The target is a DUF6957 family protein from Pseudoalteromonas.

Target sequence: MKHNPFVASHFLLNGESVGLGCKDNSWHKLMRFCGELDPNLPVNVVKDWLWVNVKFDAVGQKFGPSYLIWSNNVIWSHDELPNVRSKLFVKCHKRCVFEAEDGFYILVGDGRLQDMRLIF

Starting binder sequence: LPLYFSIRPGMSREALEFTLDIVDVVLNSGVGVARYGYLSDPMQRALARAVAARGDEDLTERLRRIVEKYRRELARQ

Predicted complex (target, then binder):
């Protein structure tokens, strides 16, 4: 999954700025904040991140927002991985902490919006 | 620019692999199933046709596991 060349090439695309994220020196404080929210969820700190908006074209189904965070620039992670792909979005805190089902993703600096549509 | 993935027998292996990853993440999510929707029969058939066209045992098994996870999550709802 993390070695998929198709995903890697998408970090070269110019997307719209998302207008979210924190300053470089804020993420230590935000890690503490994540621990207070849920100490059992791993924390990831990422730069040059993509906010991925996935849409499904399927008859007869209602699809809400399906957001993911992808990054190839991992400042810190529980698993020491060189890149990350989040599971499904739960909530965004303080305009810079993406809570996903698998953990927190602290968004450092600017990020880009990537729209994606799967057509069945 | 938006990215479009048409789920069709002629799609590349990389695009199909990526599609299965996305479907697994979104539709095998407890939050996703509860809030967003289900892997419908037309979607399952489209995926099955695309996977079958590749003749790839690994992709066939991945789709089987995705559908099994989905059915398990539905049973929990």
């Amino acid at each position: 999954m993390k070695h998929n060349p198709f995903v890697a090439s998408h970090f070269l695309l110019n997307g719209e700025s998302v207008g979210l994220g924190c300053k470089d020196n804020s993420w230590h404080k935000l890690m503490r904040f994540c621990g207070e929210l849920d100490p059992n969820l791993p924390v990831n700190v990422v730069k040059d991140w993509l906010w991925v908006n996935v849409k499904f074209d399927a008859v007869g189904q209602k699809f809400g927002p399906s957001y993911l965070i992808w990054s190839n620039n991992v400042i810190w992670s529980h698993d020491e991985l060189p890149n990350v792909r989040s599971k499904l979005f739960v909530k965004c805190h303080k305009r810079c902490v993406f809570e996903a089902e698998d953990g927190f993703y602290i968004l450092v600096g600017d990020g880009r919006l990537q729209d994606m549509r799967l057509i069945f | 620019l938006p990215l479009y993935f048409s789920i069709r027998p002629g799609m590349s292996r990389e695009a199909l692999e990526f599609t299965l990853d996305i479907v697994d993440v979104v539709l095998n999510s407890g939050v996703g199933v509860a809030r967003y929707g289900y892997l419908s029969d037309p979607m399952q058939r489209a995926l099955a046709r695309a996977v079958a066209a590749r003749g790839d045992e690994d992709l066939t098994e991945r789709l089987r596991r995705i559908v099994e996870k989905y059915r398990r999550e539905l049973a929990r709802q």

Every structure and binding outcome described here comes from a computational prediction, not from a measurement.

## Positions 2 and 6

The binder's Pro2, in a loop, rests on the target's Asp115, while Ser6, in the binder's strand, grazes the target's Ile119. Is p.Pro2Phe + p.Ser6Met harmful or helpful? Neither, the prediction suggests, so the starting design remains the incumbent, the best so far. Phe2 keeps the same partner and Met6 leans more fully on Ile119, but extra hydrophobic bulk here seems to add little.

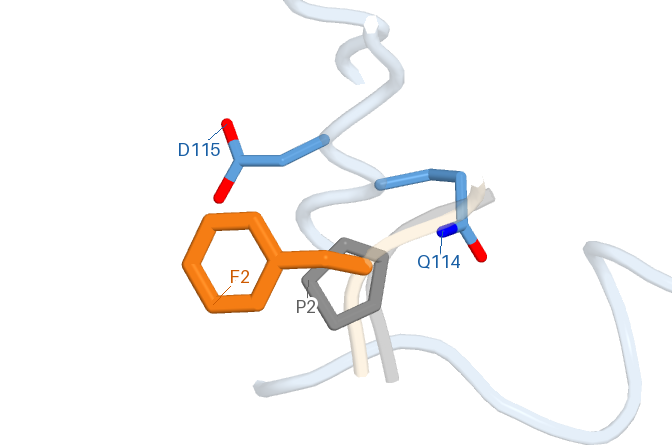
The site of p.Pro2Phe, with the old side chain in gray, the new one in orange and target Gln114 and Asp115 in blue. Dashes in these pictures mark polar contacts in a single prediction; a bond that most other predictions lack is treated as absent in the text.

## Positions 26 and 37

Val26, in the binder's first helix, sits against target Phe56 and Ser66; the binder's loop residue Gly37 has no consistent partner. Before p.Val26Ser + p.Gly37Glu goes on an order sheet, does it hurt binding? Yes, predicted binding suffers badly, and the variant cannot be placed reliably on the target. Polar serine probably suits Phe56 poorly, though losing glycine's flexibility could also matter.

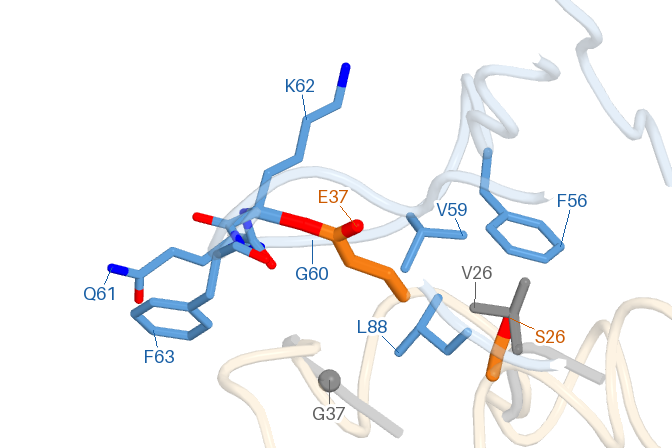
The sites of p.Val26Ser + p.Gly37Glu, with target Phe56, Phe63 and Leu88.

## Positions 4 and 18

The binder's strand residue Tyr4 lies over target Arg117 and Ile119, and its first-helix Phe18 meets target Val7, Trp70 and Met116. True or false: p.Tyr4Glu + p.Phe18Leu strengthens binding. True, predicted binding improves, and this variant becomes the incumbent. Glu4 keeps its neighbors and adds a salt bridge to Arg117, while Leu18 retains Trp70 and Met116. The smaller leucine may fit more comfortably, but the two mutations' effects cannot be separated.

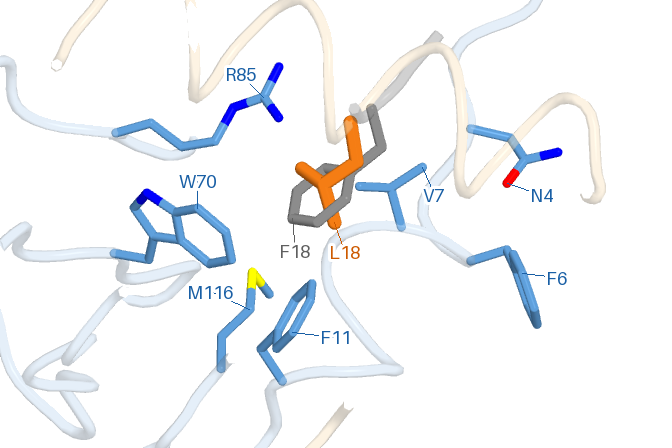
The site of p.Phe18Leu, with target Val7, Trp70 and Met116.

## Positions 3 and 43

The binder's Leu3 touches target Gln114 and Met116, and its backbone pairs with Asp115 and Arg117. Met43, in the binder's third helix, contacts target Ala58 and Phe120. Does p.Leu3Gln + p.Met43Leu harm or help? It apparently harms predicted binding. Gln3 keeps only the backbone link to Arg117, and Leu43 loses Ala58. Despite new contacts elsewhere, a polar side chain at position 3 may loosen the strand pairing.

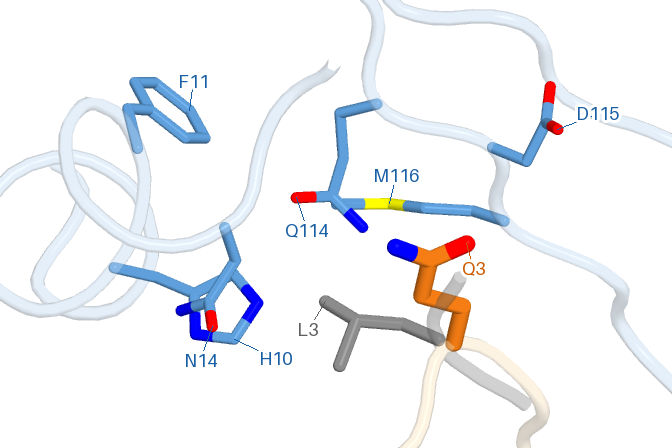
The site of p.Leu3Gln, with target Gln114, Asp115 and Met116.

## Positions 3 and 26

In the incumbent, Leu3 still lies against target Gln114 and Met116, and Val26 touches target Phe56, Ser66 and Leu88. Would ordering p.Leu3Glu + p.Val26Ala cost us binding? Yes, the predicted loss is large, and no dependable complex emerges. Glutamate brings charge to a nonpolar contact and alanine probably leaves a gap, so either could be responsible.

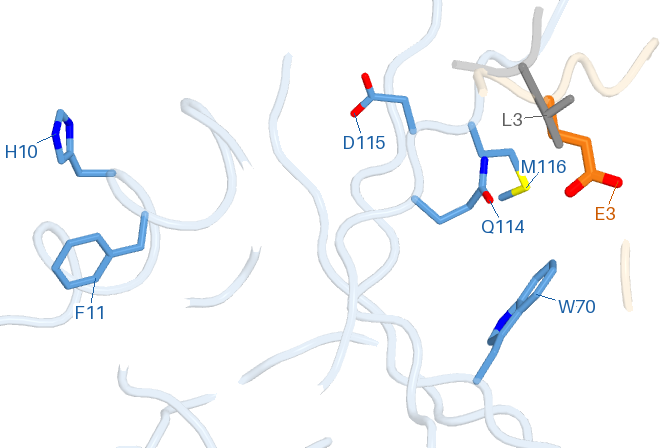
The site of p.Leu3Glu, with target Gln114, Asp115 and Met116.

## Positions 18 and 62

The binder's Leu18 contacts target Trp70 and Met116, whereas Arg62, in its fourth helix, makes no lasting contact. True or false: p.Leu18Phe + p.Arg62Met tightens binding. False; modelled binding gets weaker. Phe18 regains target Val7, but binder Leu27 loses target Phe56 and binder Val31 loses target Leu88. Since Met62 also stays off the target, the likelier cause is the ring nudging the first helix.

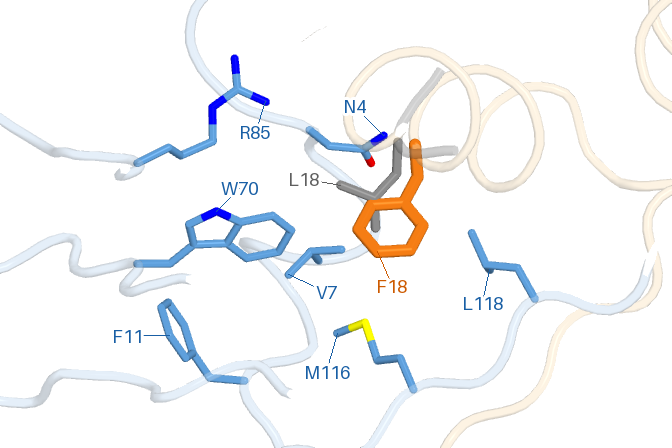
The site of p.Leu18Phe, with target Val7, Trp70 and Met116.

## Positions 26 and 46

The binder's Val26 nestles among target Phe56, Ser66 and Leu88, and its third-helix Ala46 touches target Phe120. Is p.Val26Leu + p.Ala46Met a help or a hindrance? A hindrance, by the prediction. Leu26 trades Leu88 for target Val54, Met46 loses Phe120, and binder Ile22 and Leu27 both leave Phe56. Larger side chains may crowd an already close fit.

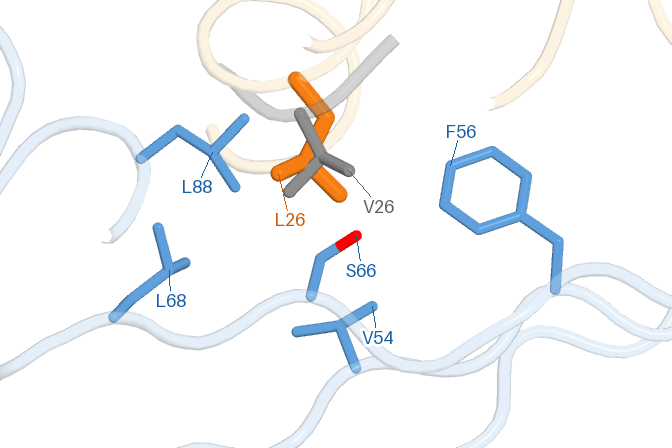
The site of p.Val26Leu, with target Val54, Phe56, Ser66 and Leu88.

## Positions 7 and 19

The binder's loop residue Ile7 touches target Ile119 and Phe120 and shares a backbone hydrogen bond with Ile119. Its first-helix Thr19 brushes target Leu118 and Phe120. If we order p.Ile7Val + p.Thr19Ile, does binding suffer? No, the prediction is essentially neutral, and the incumbent stays. Val7 keeps the hydrogen bond and Phe120 but no longer leans on Ile119, while Ile19 settles against Leu118 and Phe120. Small gains and losses may cancel.

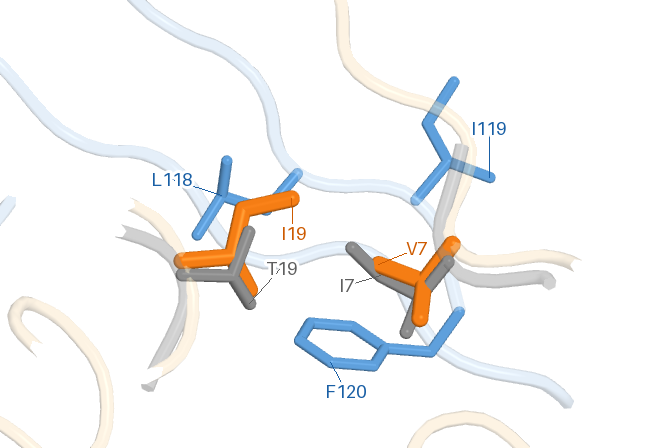
The sites of p.Ile7Val + p.Thr19Ile, with target Leu118, Ile119 and Phe120.

## Positions 4 and 5

The binder's Glu4 forms a salt bridge with target Arg117. Its neighbor Phe5 rests on target Leu118 and pairs through its backbone with Arg117 and Ile119. True or false: p.Glu4Gln + p.Phe5Gln improves binding. False; predicted binding is essentially unchanged. Gln4 hydrogen-bonds to Arg117, and Gln5 loses Leu118 but keeps the pairing. Here the backbone seems to matter more than the side chains.

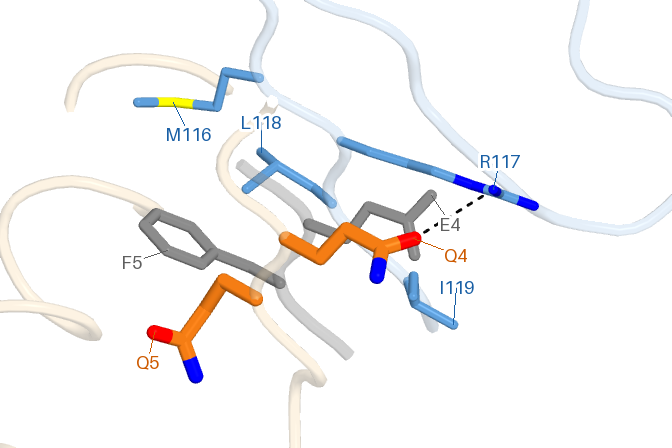
The sites of p.Glu4Gln + p.Phe5Gln, with target Arg117, Leu118 and Ile119.

## Positions 4 and 14

Besides its salt bridge to target Arg117, the binder's Glu4 touches target Ile119; Glu14, in the first helix, meets target Phe6. Is p.Glu4Leu + p.Glu14Gly harmful or helpful? Neither, apparently: the computed result hardly moves. Leu4 lies against Arg117 alone, and Gly14 makes a backbone hydrogen bond to target Asn4. The salt bridge looks dispensable, which points toward Leu18 as the source of the earlier gain.

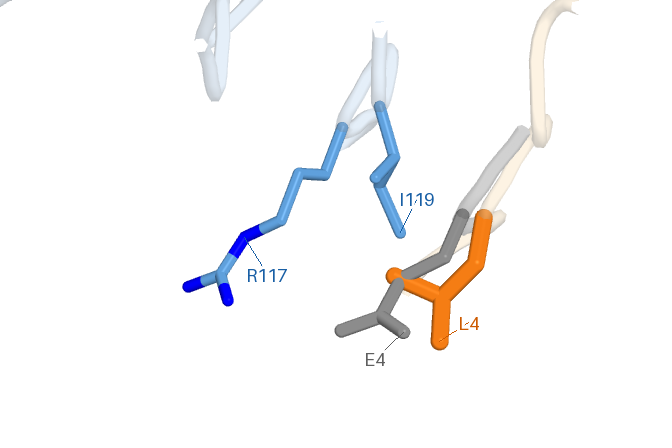
The site of p.Glu4Leu, with target Arg117 and Ile119.

## Positions 19 and 31

The binder's Thr19 skims target Leu118 and Phe120. Val31, in its second helix, contacts target Leu88 and Glu101, with a backbone hydrogen bond to the latter. Before we order p.Thr19Leu + p.Val31Lys, should we expect it to hurt? Yes, predicted binding drops. Leu19 engages Leu118, but Lys31 only grazes target Val90 and Glu101, and binder Ile22 loses target Phe56 and Leu118. Losing the grip on Leu88 may be the cost, or Leu19 may displace its neighbors.

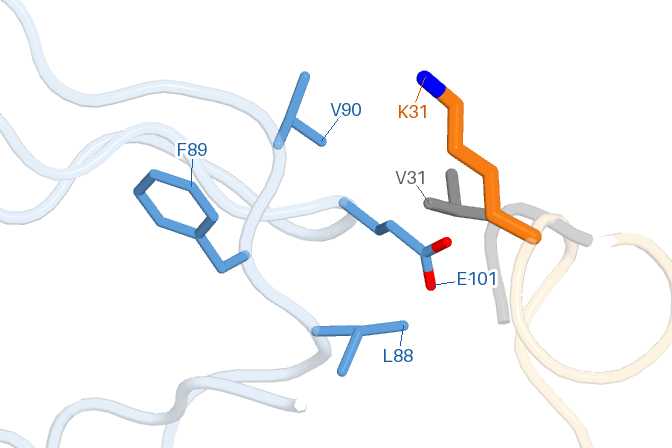
The site of p.Val31Lys, with target Leu88, Val90 and Glu101.

## Positions 2 and 18

The binder's Pro2 touches target Asp115, and its Leu18 sits against target Trp70 and Met116. True or false: p.Pro2Lys + p.Leu18Arg strengthens binding. False; the model predicts weaker binding. Lys2 still touches Asp115, but Arg18 holds on to nothing. A charged side chain probably cannot replace leucine on this hydrophobic patch.

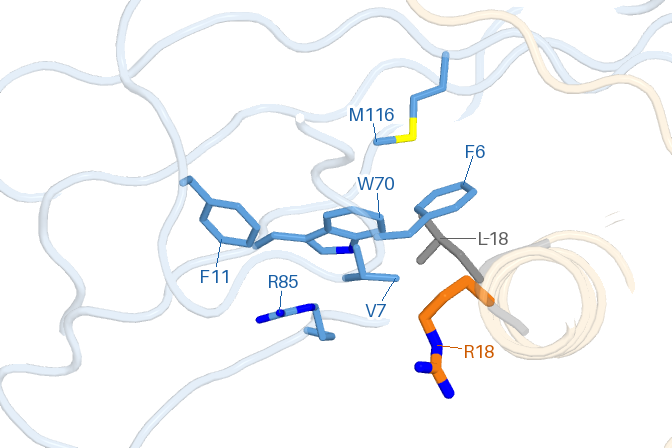
The site of p.Leu18Arg, with target Val7, Trp70 and Met116.

## Positions 1 and 58

The binder's Leu1 touches target Asn14 and hydrogen-bonds through its backbone to target Gln114; Asp58, in the fourth helix, has no regular partner. Does p.Leu1Ile + p.Asp58Pro do harm or good? Apparently neither, as predicted binding holds level. Ile1 only brushes the target's His10, Asn14 and Gln114, and Pro58 stays uninvolved. The binder's tip seems to contribute little.

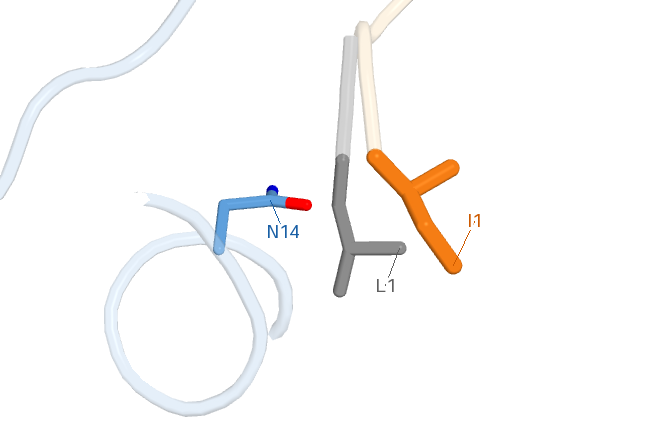
The site of p.Leu1Ile, with target Asn14.

## Positions 7 and 46

The binder's Ile7 and Ala46 both touch target Phe120, and Ile7 also holds target Ile119. With p.Ile7Glu + p.Ala46Leu up for ordering, is binding at risk? Yes, predicted binding falls sharply, and the binder's placement becomes uncertain. Glutamate likely clashes with the hydrophobic surroundings, while leucine may be too large for alanine's space.

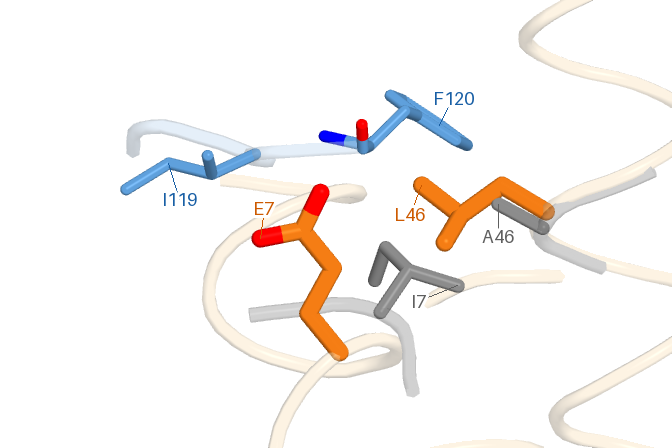
The p.Ile7Glu + p.Ala46Leu variant laid onto the earlier design's pose, with target Ile119 and Phe120.

## Positions 21 and 28

In the binder's first helix, Asp21 forms a salt bridge with target Arg85, and Asn28 has no persistent contact. True or false: p.Asp21Glu + p.Asn28Thr strengthens binding. True, computed binding improves, giving a new incumbent. Glu21 keeps the salt bridge and also lies along Arg85, and binder Ala15 gains target Phe6. Glutamate's longer reach and greater helix preference may help, though Thr28 could contribute without touching the target.

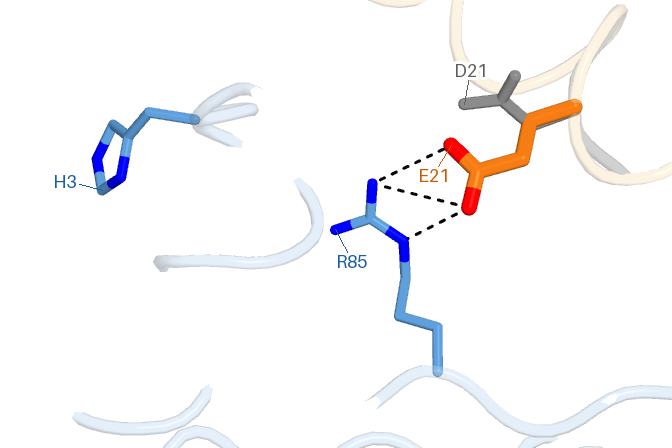
The site of p.Asp21Glu, with target His3 and Arg85.

## Positions 8 and 43

The binder's loop residue Arg8 lightly touches target Ile119 and Phe120, while its Met43 now lies among target Phe56, Ala58, Phe63 and Phe120. Is p.Arg8Phe + p.Met43Tyr harmful or helpful? Very harmful, according to the prediction. Phe8 finds no partner, Tyr43 loses Phe56 and Phe63, and binder Glu14 and Ala15 leave target Phe6. A rigid ring probably cannot follow this pocket as flexible methionine does.

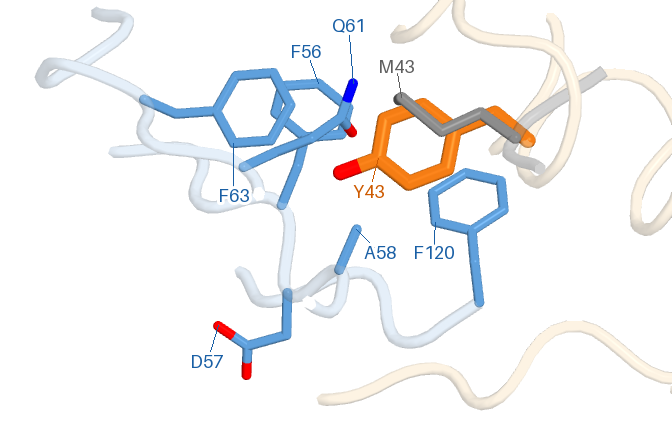
The site of p.Met43Tyr, with target Phe56, Ala58, Phe63 and Phe120.

## Positions 18 and 36

The binder's Leu18 now meets target Asn4, Val7 and Trp70. Tyr36, in its second helix, rests on target Phe63 and hydrogen-bonds to the backbone of target Pro65. Before p.Leu18Phe + p.Tyr36Ala is ordered, does it hurt binding? Yes, predicted binding suffers greatly. Phe18 picks up target Phe6 and Met116, but Ala36 scarcely reaches Phe63. Alanine likely leaves this target loop unsupported, and phenylalanine at 18 again accompanies a loss.

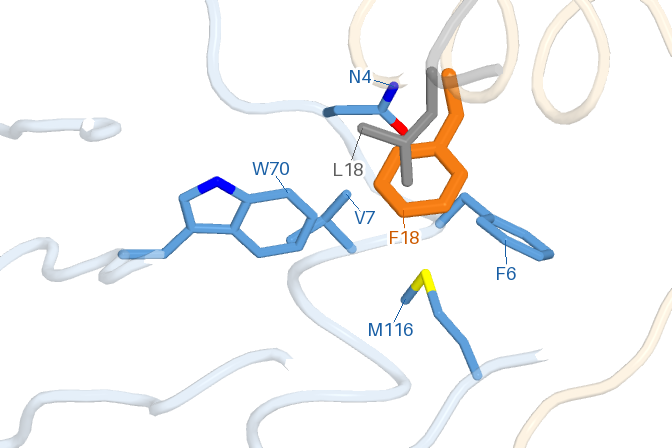
The site of p.Leu18Phe, with target Phe6, Val7, Trp70 and Met116.

## Positions 31 and 36

The binder's Val31 holds target Leu88 and Glu101, and its Tyr36 engages target Phe63 and Pro65. True or false: p.Val31Arg + p.Tyr36Ile strengthens binding. True, predicted binding improves, and the variant takes over as incumbent. Arg31 lies along target Leu88, which lysine failed to hold, and Val90. Ile36 fits against target Phe56, Gly64, Pro65 and Ser66 and pairs its backbone with target Lys62, while binder Tyr38 gains a hydrogen bond to target Gln61. Compact isoleucine may let this target loop draw closer, though neither mutation is tested alone.

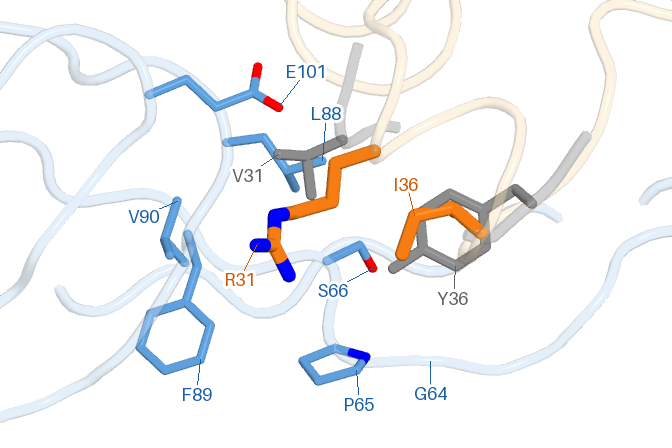
The sites of p.Val31Arg + p.Tyr36Ile, with target Gly64, Pro65, Ser66, Leu88 and Val90.

## What the predictions favor

This last incumbent is the best design overall, with a confidently modelled interface and far better predicted binding than the start. It carries p.Tyr4Glu + p.Phe18Leu + p.Asp21Glu + p.Asn28Thr + p.Val31Arg + p.Tyr36Ile.

Final binder sequence: LPLEFSIRPGMSREALELTLEIVDVVLTSGRGVARIGYLSDPMQRALARAVAARGDEDLTERLRRIVEKYRRELARQ

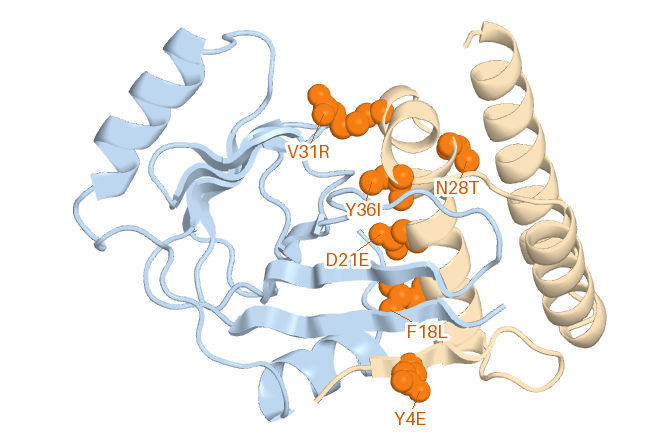
The whole final complex, with the target pale blue, the binder pale orange and side chains that differ from the start as orange spheres.

Because mutations come in pairs, each preference is an inference. The predictions favor a binder strand paired with the target from Asp115 to Ile119, flanked by hydrophobic side chains: leucine at binder position 3, and isoleucine or valine at 7. Binder positions 4 and 5 are more forgiving.

On the first helix, they favor medium-sized aliphatic residues, with Leu18 and Ile22 against target Trp70 and Val26 against target Phe56 and Leu88, plus Glu21 facing target Arg85. Farther along the binder, they favor Arg31 along target Leu88 and Val90, Ile36 against the target loop around Pro65, and flexible Met43 with small Ala46 beside target Phe120.

The changes to avoid in the binder are polar or charged residues at 3, 7, 18 and 26, aromatic rings at 18 and 43, extra bulk at 26 and 46, and alanine at 26 or 36.